Biochemist: The target is a Gp49-like PF05973 family protein from Selenomonas, or possibly one domain of it: MNPVYEILMTEEVDDYIASLDEHAMTNKEAKQQLKRLYYQLELLEQLGTRAPKKICRYLRDDLWELRPGDDRIIFFVWQNGTIVLLHTFSKKSQKTPVQEIRTALRKKQQWEKDFSSR

The starting nanobody, numbered sequentially along its chain, is: QVQLVESGGGLVQAGDSLRLSCAASGLTFPFMTMGWFRQAPGREREFVASITRNGVTTYGTDSVKGRFAISRDNAKNTMYLQMNSLKPEDTAVYYCAATHFAVPGGNYRYWGQGTQVTVSS

Structure prediction before any mutation:
Amino acid sequence: MNPVYEILMTEEVDDYIASLDEHAMTNKEAKQQLKRLYYQLELLEQLGTRAPKKICRYLRDDLWELRPGDDRIIFFVWQNGTIVLLHTFSKKSQKTPVQEIRTALRKKQQWEKDFSSR
Amino acid sequence: QVQLVESGGGLVQAGDSLRLSCAASGLTFPFMTMGWFRQAPGREREFVASITRNGVTTYGTDSVKGRFAISRDNAKNTMYLQMNSLKPEDTAVYYCAATHFAVPGGNYRYWGQGTQVTVSS
């Protein structure tokens, strides 16, 4: 497999994946969610924001949303060839709440501050 | 739950080669960045090498880069460290470590128990 994009993530998103992995050993729903997430991450590595709209949608302010089941992961395209997963939340309504978008923007700004190679 | 078990350590002579293996269990191995660390007596733990899920490698020092090679076999859920031209300075406990998708400057989440490598002159 030769991916086009490298995926990086914040500690929050890493913690989310670790929790699914721990629960997947004994919980069928967690196992299914983990497999769904990894399929979507593989597509993101290959296609970036050109991934199917069922799994990847533009929000605003250069933020995008990955849609694994009832969970959402907000990401942005950072430096050429890199995608950064910023923030995760559980879907509670049809629209992404403005507060989740604001949180992701703060995390994007912090990421750029902390990891810019200027 | 991810568990990591190192093997392949032992006592060898300077100039010899040795191959370490790290067997991983858990559903997430193919999506992890894997790494090797080592700790010699009286010294701090030192980064040796890492390999992303897609095979991008990074080495800790120039002396390691020319002699050691990290690799992975996702079908077997196993990572390897091929160590060539071993020197007494390479004597250490070698640890396998793993984390989900790399975070620049981030810490590894999962660790093995370590395997001893001893290189005599």
């Amino acid at each position: 497999m030769n991916p086009v994009y490298e995926i990086l993530m914040t500690e929050e998103v890493d913690d989310y994946i670790a929790s699914l992995d721990e629960h997947a050993m004994t919980n069928k729903e967690a196992k299914q969610q983990l497999k769904r997430l990894y399929y979507q991450l593989e597509l993101l590595e290959q296609l970036g924001t050109r991934a199917p709209k069922k799994i990847c949608r533009y929000l605003r302010d250069d933020l995008w949303e990955l849609r694994p089941g009832d969970d959402r992961i907000i990401f942005f395209v950072w430096q050429n060839g890199t995608i950064v997963l910023l923030h995760t939340f559980s879907k509670k309504s049809q629209k992404t709440p403005v507060q989740e978008i604001r949180t992701a923007l703060r995390k994007k700004q912090q990421w750029e501050k902390d990891f810019s190679s200027r | 739950q991810v568990q990591l078990v190192e093997s392949g350590g032992g006592l060898v002579q300077a100039g010899d080669s040795l191959r370490l293996s790290c067997a991983a269990s858990g559903l997430t191995f193919p999506f992890m960045t894997m790494g090797w660390f080592r700790q010699a007596p009286g010294r701090e733990r030192e980064f040796v090498a890492s390999i992303t899920r897609n095979g991008v490698t990074t080495y800790g020092t120039d002396s390691v880069k020319g002699r050691f090679a990290i690799s992975r076999d996702n079908a077997k859920n196993t990572m390897y460290l091929q160590m060539n031209s071993l020197k007494p300075e390479d004597t250490a406990v070698y640890y396998c470590a793993a984390t989900h998708f790399a975070v620049p400057g981030g810490n590894y989440r999962y660790w093995g128990q370590g395997t001893q490598v001893t290189v005599s002159s």

Structural biologist: Structures and binding effects here are all model predictions, so experiments might show something different.

Biochemist: How is predicted binding affected by glutamate in place of the binder's Arg109?

Structural biologist: Very negatively. In CDR3, Arg109 forms salt bridges with Asp14 and Asp15 on a target helix and leans against Ala18. The mutant can't be placed reliably, but a negative charge facing those aspartates would probably be repelled.

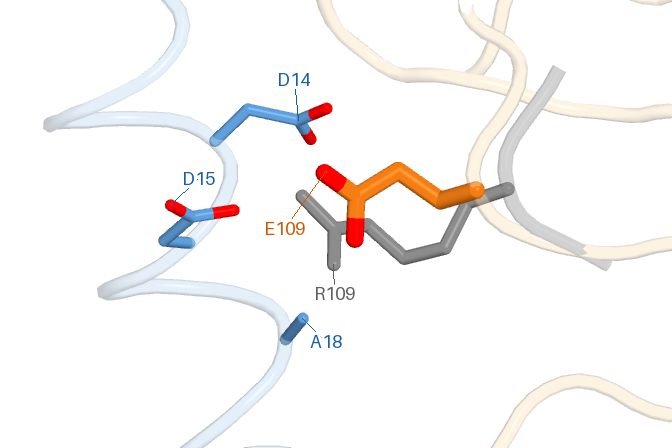
Glutamate in place of Arg109 near target Asp14, Asp15 and Ala18, with the old side chain gray, the new one orange and target residues blue. These views use one predicted model apiece and draw its polar contacts as dashes; the text counts only contacts that most of the models share.

Biochemist: What do lysine in place of His100 and tryptophan in place of Pro104, both in CDR3, do to binding?

Structural biologist: They are predicted to weaken it greatly. His100 hydrogen-bonds to the target's Asp14 and touches Ile17 and Ala18, while Pro104 nestles against its Leu8, Trp111 and Phe115. Tryptophan may be too bulky there, but the mutant's pose is uncertain and either mutation could be responsible.

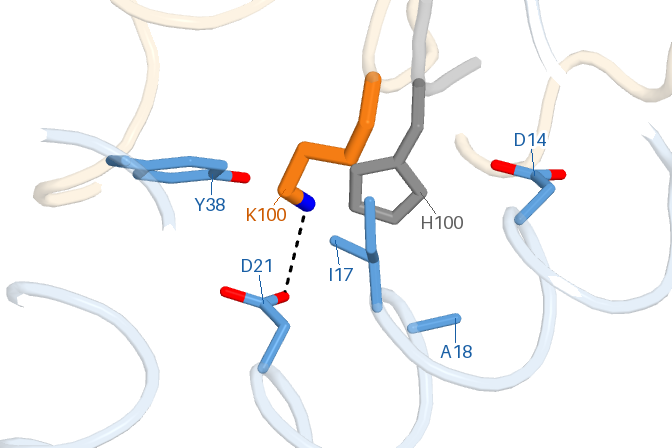
Lysine in place of His100, near target Asp14, Ile17, Ala18, Asp21 and Tyr38.

Biochemist: Explain briefly how lysine in place of Leu27 changes binding.

Structural biologist: It erodes predicted binding. This CDR1 leucine rests against the target's Lys31. No dependable pose emerges, though putting one positive charge beside another is a plausible cost. We stay with the starting design.

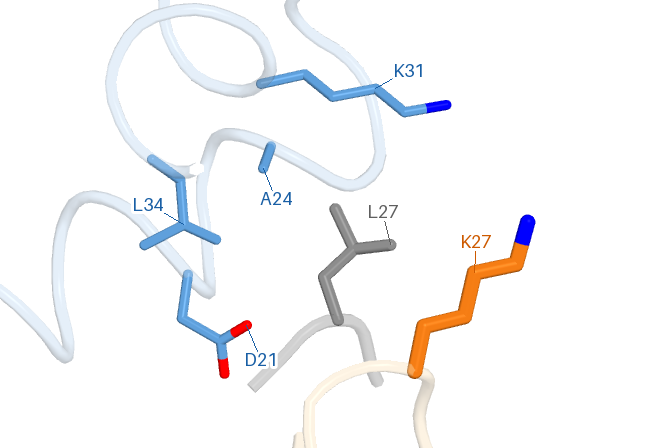
Lysine in place of Leu27, near target Asp21, Ala24, Lys31 and Leu34.

Biochemist: Is the mutant with serine in place of both Thr28 and Val103 a stronger binder than the best design so far?

Structural biologist: Yes, stronger in the prediction, and both serines carry forward. In CDR1, Thr28 hydrogen-bonds to the target's Asp21 and touches Leu34 and Tyr38. Serine loses the Leu34 contact but keeps that bond and adds one to Tyr38, perhaps because its hydroxyl turns more freely. In CDR3, position 103 goes from grazing the target's Met9 to grazing Leu8. The contacts point toward Ser28, but neither mutation appears alone.

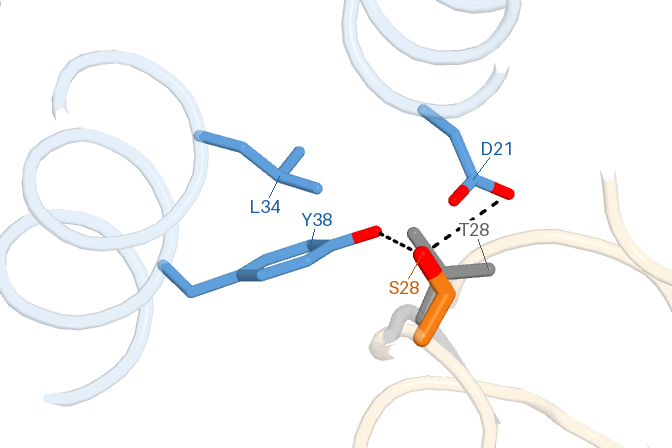
Serine in place of Thr28, near target Asp21, Leu34 and Tyr38.

Biochemist: How is binding affected by tyrosine in place of Arg53?

Structural biologist: Negatively, the model says. Arg53 reaches from CDR2 to form salt bridges with the target's helical Glu42 and Glu45. Neutral tyrosine only brushes them, suggesting that the charge matters. Binder Leu27 also loses target Lys31, and Ser28 loses its hydrogen bond to target Tyr38.

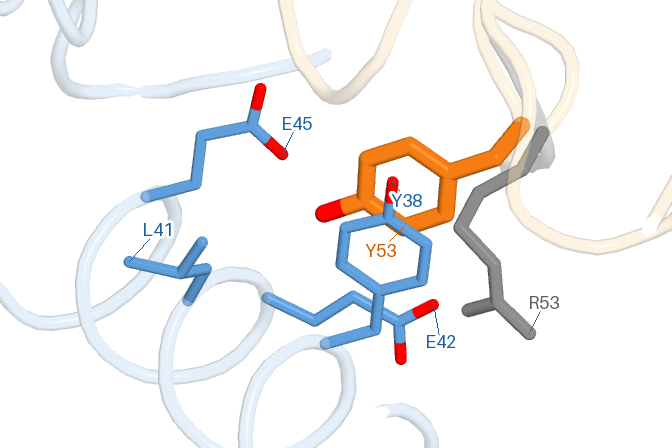
Tyrosine in place of Arg53, with the old binder laid onto the new pose, near target Tyr38, Glu42 and Glu45.

Biochemist: What do lysine in place of Arg109 and tryptophan in place of Tyr110 do to binding?

Structural biologist: They weaken it in the prediction, leaving no trustworthy pose. Lysine keeps the charge, but may not span the target's Asp14 and Asp15 as arginine's broad guanidinium does. Alternatively, tryptophan may fit poorly where Tyr110 just skims the target's Ala18 and Asp21.

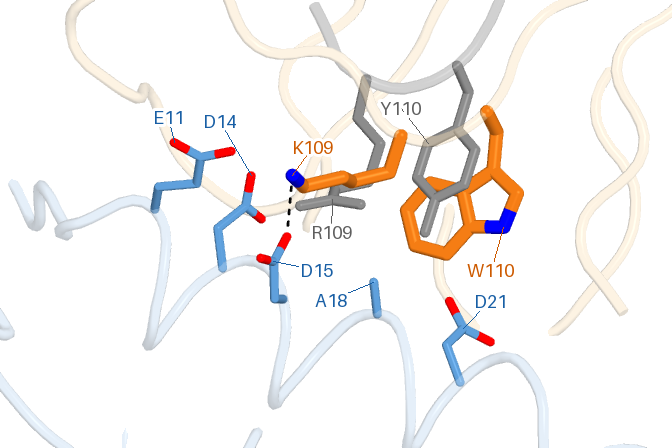
Lysine in place of Arg109 and tryptophan in place of Tyr110, near target Asp14, Asp15, Ala18 and Asp21.

Biochemist: How does leucine in place of Phe101 change binding?

Structural biologist: It erodes modelled binding. The CDR3 phenylalanine sits between the target's strand, at Ile7 and Met9, and its helix, at Tyr38, Leu41 and Glu45. Leucine touches only Met9 and Thr10, so it seems a poor fit for that largely hydrophobic pocket. Binder His100 also loses target Ala18, and Pro104 loses target Trp111.

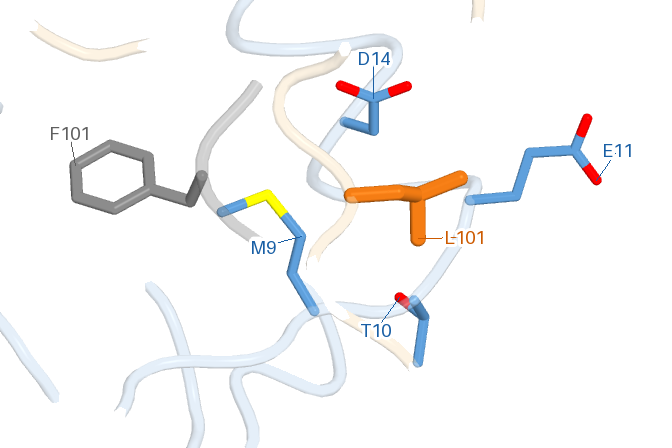
Leucine in place of Phe101, with the old binder laid onto the new pose, near target Met9, Thr10, Glu11 and Asp14.

Biochemist: Does the mutant with asparagine in place of Ser28 and serine in place of Arg109 bind more strongly than the best design so far?

Structural biologist: No, it is predicted to be far weaker, and its placement is unclear. Serine is too short and uncharged to replace the salt bridges to the target's Asp14 and Asp15. Asparagine might also disturb the hydrogen bonds to its Asp21 and Tyr38, so I can't divide the blame.

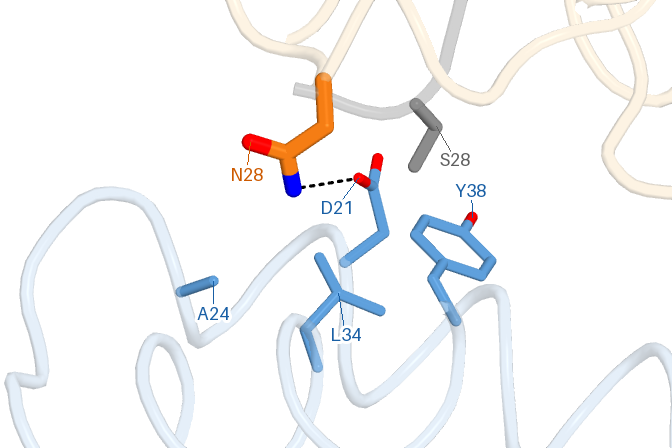
Asparagine in place of Ser28, near target Asp21, Ala24, Leu34 and Tyr38.

Biochemist: How is binding affected by arginine in place of Phe31 with proline in place of Thr99?

Structural biologist: Very negatively, by prediction. Phe31 in CDR1 lies against the target's Tyr38 and Glu42, while Thr99 at the base of CDR3 hardly reaches its Asp14. Arginine may spoil the nonpolar contact, or proline may distort the loop. Without a reliable pose, both remain guesses.

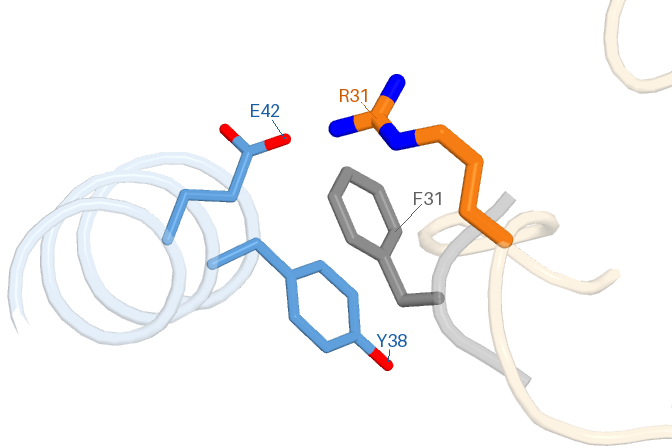
Arginine in place of Phe31, with the mutant laid onto the earlier design's pose, near target Tyr38 and Glu42.

Biochemist: What does leucine in place of Phe31 do to binding?

Structural biologist: Nothing notable; predicted binding holds steady, and Phe31 stays. Leucine still meets the target's Tyr38 and trades Glu42 for Leu34, so a ring seems unnecessary here. Other contacts reshuffle: binder Ser28 loses target Tyr38 but gains a backbone hydrogen bond to Asp21, and binder Arg53 picks up Tyr38.

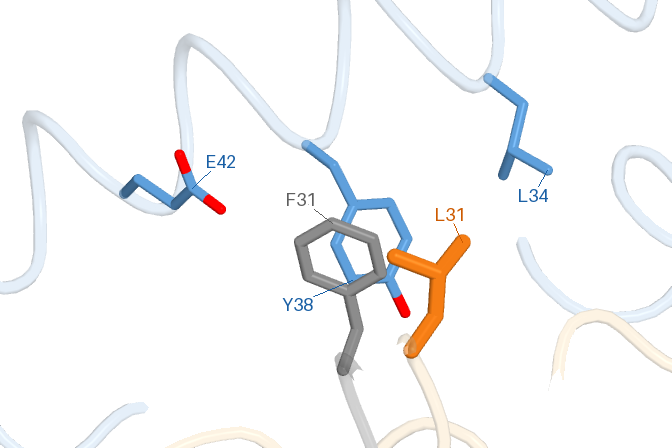
Leucine in place of Phe31, near target Leu34, Tyr38 and Glu42.

Biochemist: Explain briefly how isoleucine in place of Ala102 and leucine in place of Pro104 change binding.

Structural biologist: They erode predicted binding. Ala102 only skirts the target's strand from Glu6 to Leu8, and isoleucine makes firmer contact with Leu8. But Leu104 finds no lasting partner where proline met the target's Leu8, Trp111 and Phe115, and binder Phe101 loses target Ile7. Proline's compact ring may shape the loop for this patch, though the pair doesn't isolate that.

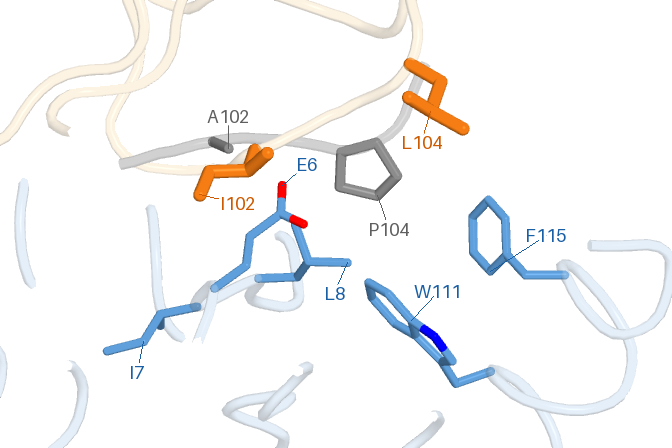
Isoleucine in place of Ala102 and leucine in place of Pro104, near target Glu6, Ile7, Leu8, Trp111 and Phe115.

Biochemist: Is the mutant with tyrosine in place of Met32 a stronger binder than the best design so far?

Structural biologist: No, weaker in the model. Met32 in CDR1 has no consistent contact with the target. Tyrosine gains a hydrogen bond to the target's Asp21, while binder Leu27 loses target Lys31. That trade doesn't clearly explain the decline.

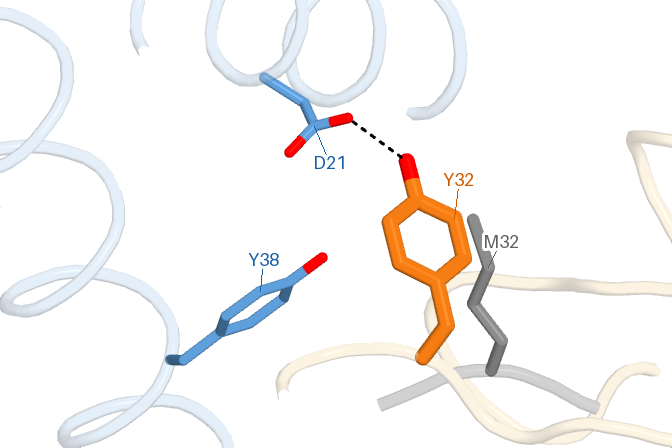
Tyrosine in place of Met32, near target Asp21 and Tyr38.

Biochemist: How is binding affected by asparagine in place of Ala102?

Structural biologist: It isn't, really, according to the prediction, so alanine stays. Asparagine turns a glancing approach into a hydrogen bond with the target's Glu6 and contact with Leu8. Binder Phe101 loses target Tyr38, however, which may cancel the gain.

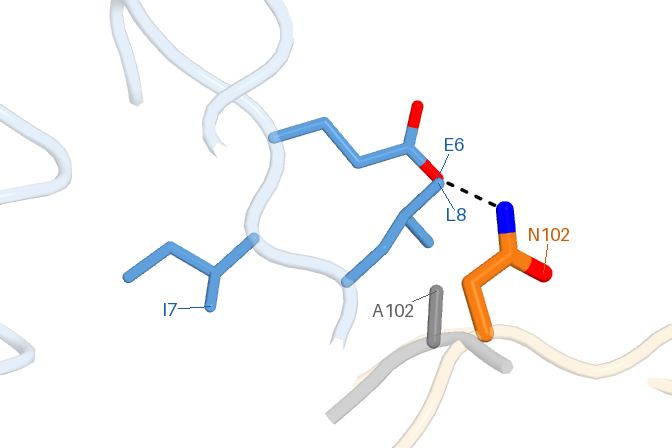
Asparagine in place of Ala102, near target Glu6, Ile7 and Leu8.

Biochemist: What do tyrosine in place of Phe101 and glycine in place of Tyr110 do to binding?

Structural biologist: They weaken predicted binding. Tyr101 lies by the target's Met9, Thr10 and Asp14, having left Ile7, Tyr38, Leu41 and Glu45. Since leucine also left, the pocket may be particular about shape and intolerant of an added hydroxyl. Gly110 gives up light contact with the target's Ala18 and Asp21 and could loosen the loop, so it may contribute too.

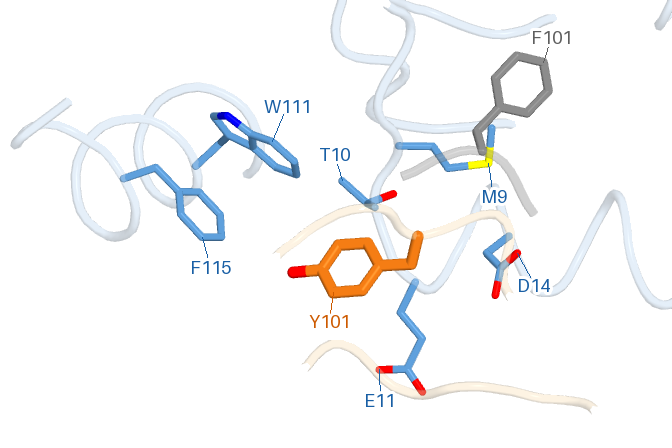
Tyrosine in place of Phe101, with the old binder laid onto the new pose, near target Met9, Thr10, Glu11 and Asp14.

Biochemist: How does histidine in place of Asn54 change binding?

Structural biologist: It boosts computed binding and joins the serines in the best design so far. In CDR2, Asn54 simply touches the target's Pro3. Histidine keeps that contact and hydrogen-bonds to the target's Glu45 and the backbone of Met1, while binder Arg53 settles against Glu45. The imidazole seems well suited to linking the target's N-terminus and helix.

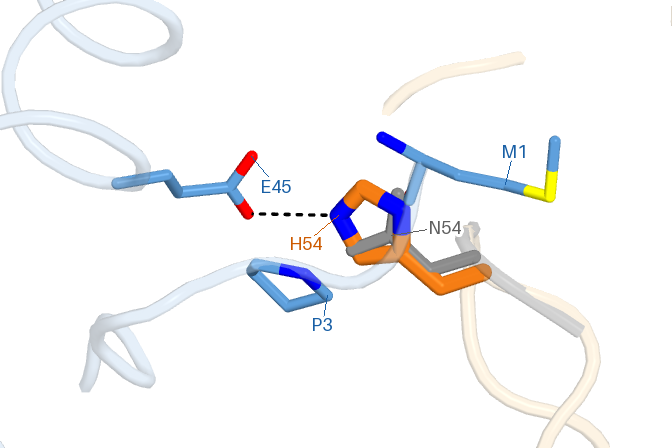
Histidine in place of Asn54, near target Met1, Pro3 and Glu45.

Biochemist: Is the mutant with arginine in place of His100 a stronger binder than the best design so far?

Structural biologist: Yes, far stronger by prediction, and it carries forward. Here His100 hydrogen-bonds to the target's Asp14 and Tyr38 and touches Met9 and Ile17. Arginine forms salt bridges with both Asp14 and Asp21, keeps the Tyr38 bond and lies along Met9, Ile17 and Ala18. Binder Leu27 also gains target Met25 and a backbone hydrogen bond to Asp21, although binder Phe101 loses target Met9 and Arg109 shifts from target Asp15 toward Glu11. Arginine's reach and forked, charged tip probably suit this acidic site. The earlier lysine came with Trp104, so it can't tell us whether charge alone would do.

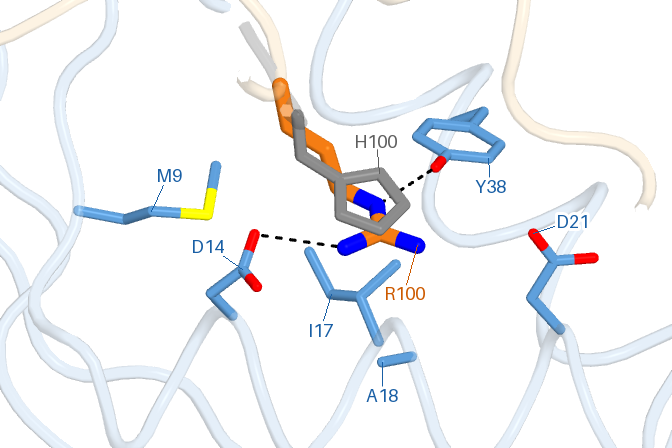
Arginine in place of His100, near target Met9, Asp14, Ile17, Ala18, Asp21 and Tyr38.

Biochemist: How is binding affected by tyrosine in place of both Phe31 and His54?

Structural biologist: Very negatively, in the prediction. Tyr31 still touches the target's Tyr38 and Glu42. Tyr54 retains its Pro3 and Glu45 but loses the bond to Met1. Binder Leu27 also loses target Asp21, Met25 and Lys31, hinting that CDR1 is displaced, though I can't say which tyrosine is responsible.

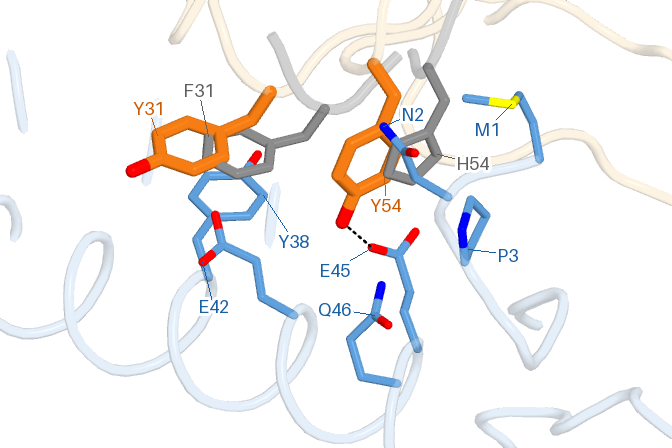
Tyrosine in place of both Phe31 and His54, near target Met1, Pro3, Tyr38, Glu42 and Glu45.

Biochemist: Which design comes out best overall?

Structural biologist: The one with Ser28, His54, Arg100 and Ser103, which has a confidently modelled interface and far better predicted binding than the start: QVQLVESGGGLVQAGDSLRLSCAASGLSFPFMTMGWFRQAPGREREFVASITRHGVTTYGTDSVKGRFAISRDNAKNTMYLQMNSLKPEDTAVYYCAATRFASPGGNYRYWGQGTQVTVSS

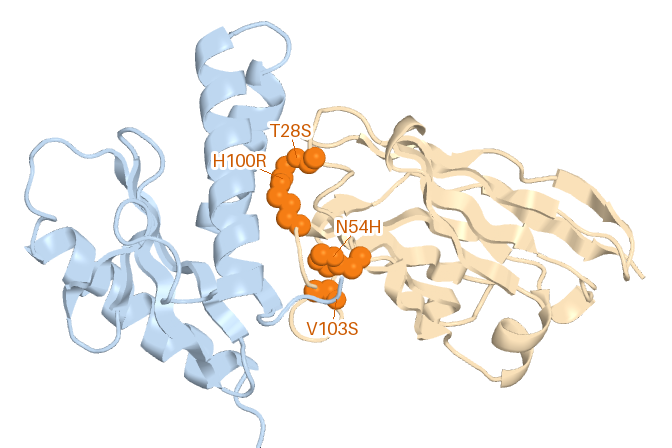
The final complex, with the target pale blue, the binder pale orange and side chains that differ from the start as orange spheres.

Biochemist: So what does this target want from a binder?

Structural biologist: The predictions favor arginines facing its acidic helices: Arg100 between the target's Asp14 and Asp21, Arg109 at its Asp14, and Arg53 at its Glu42 and Glu45. They favor Phe101 in the pocket lined by target Ile7, Tyr38 and Leu41, and Pro104 against target Leu8, Trp111 and Phe115. Polar links come from His54, reaching target Met1 and Glu45, and Ser28, reaching target Asp21 and Tyr38, though that serine's benefit is only seen alongside Ser103. Binder position 27 does better with leucine than lysine, 31 accepts phenylalanine or leucine, and 102 accepts alanine or asparagine.

The predictions argue against giving up the arginines at 53 and 109, replacing Phe101 even conservatively, or enlarging Pro104, although some of that evidence comes from paired mutations. They also caution against valuing a new hydrogen bond for its own sake, as with Tyr32 or Asn102, when existing contacts are lost along the way.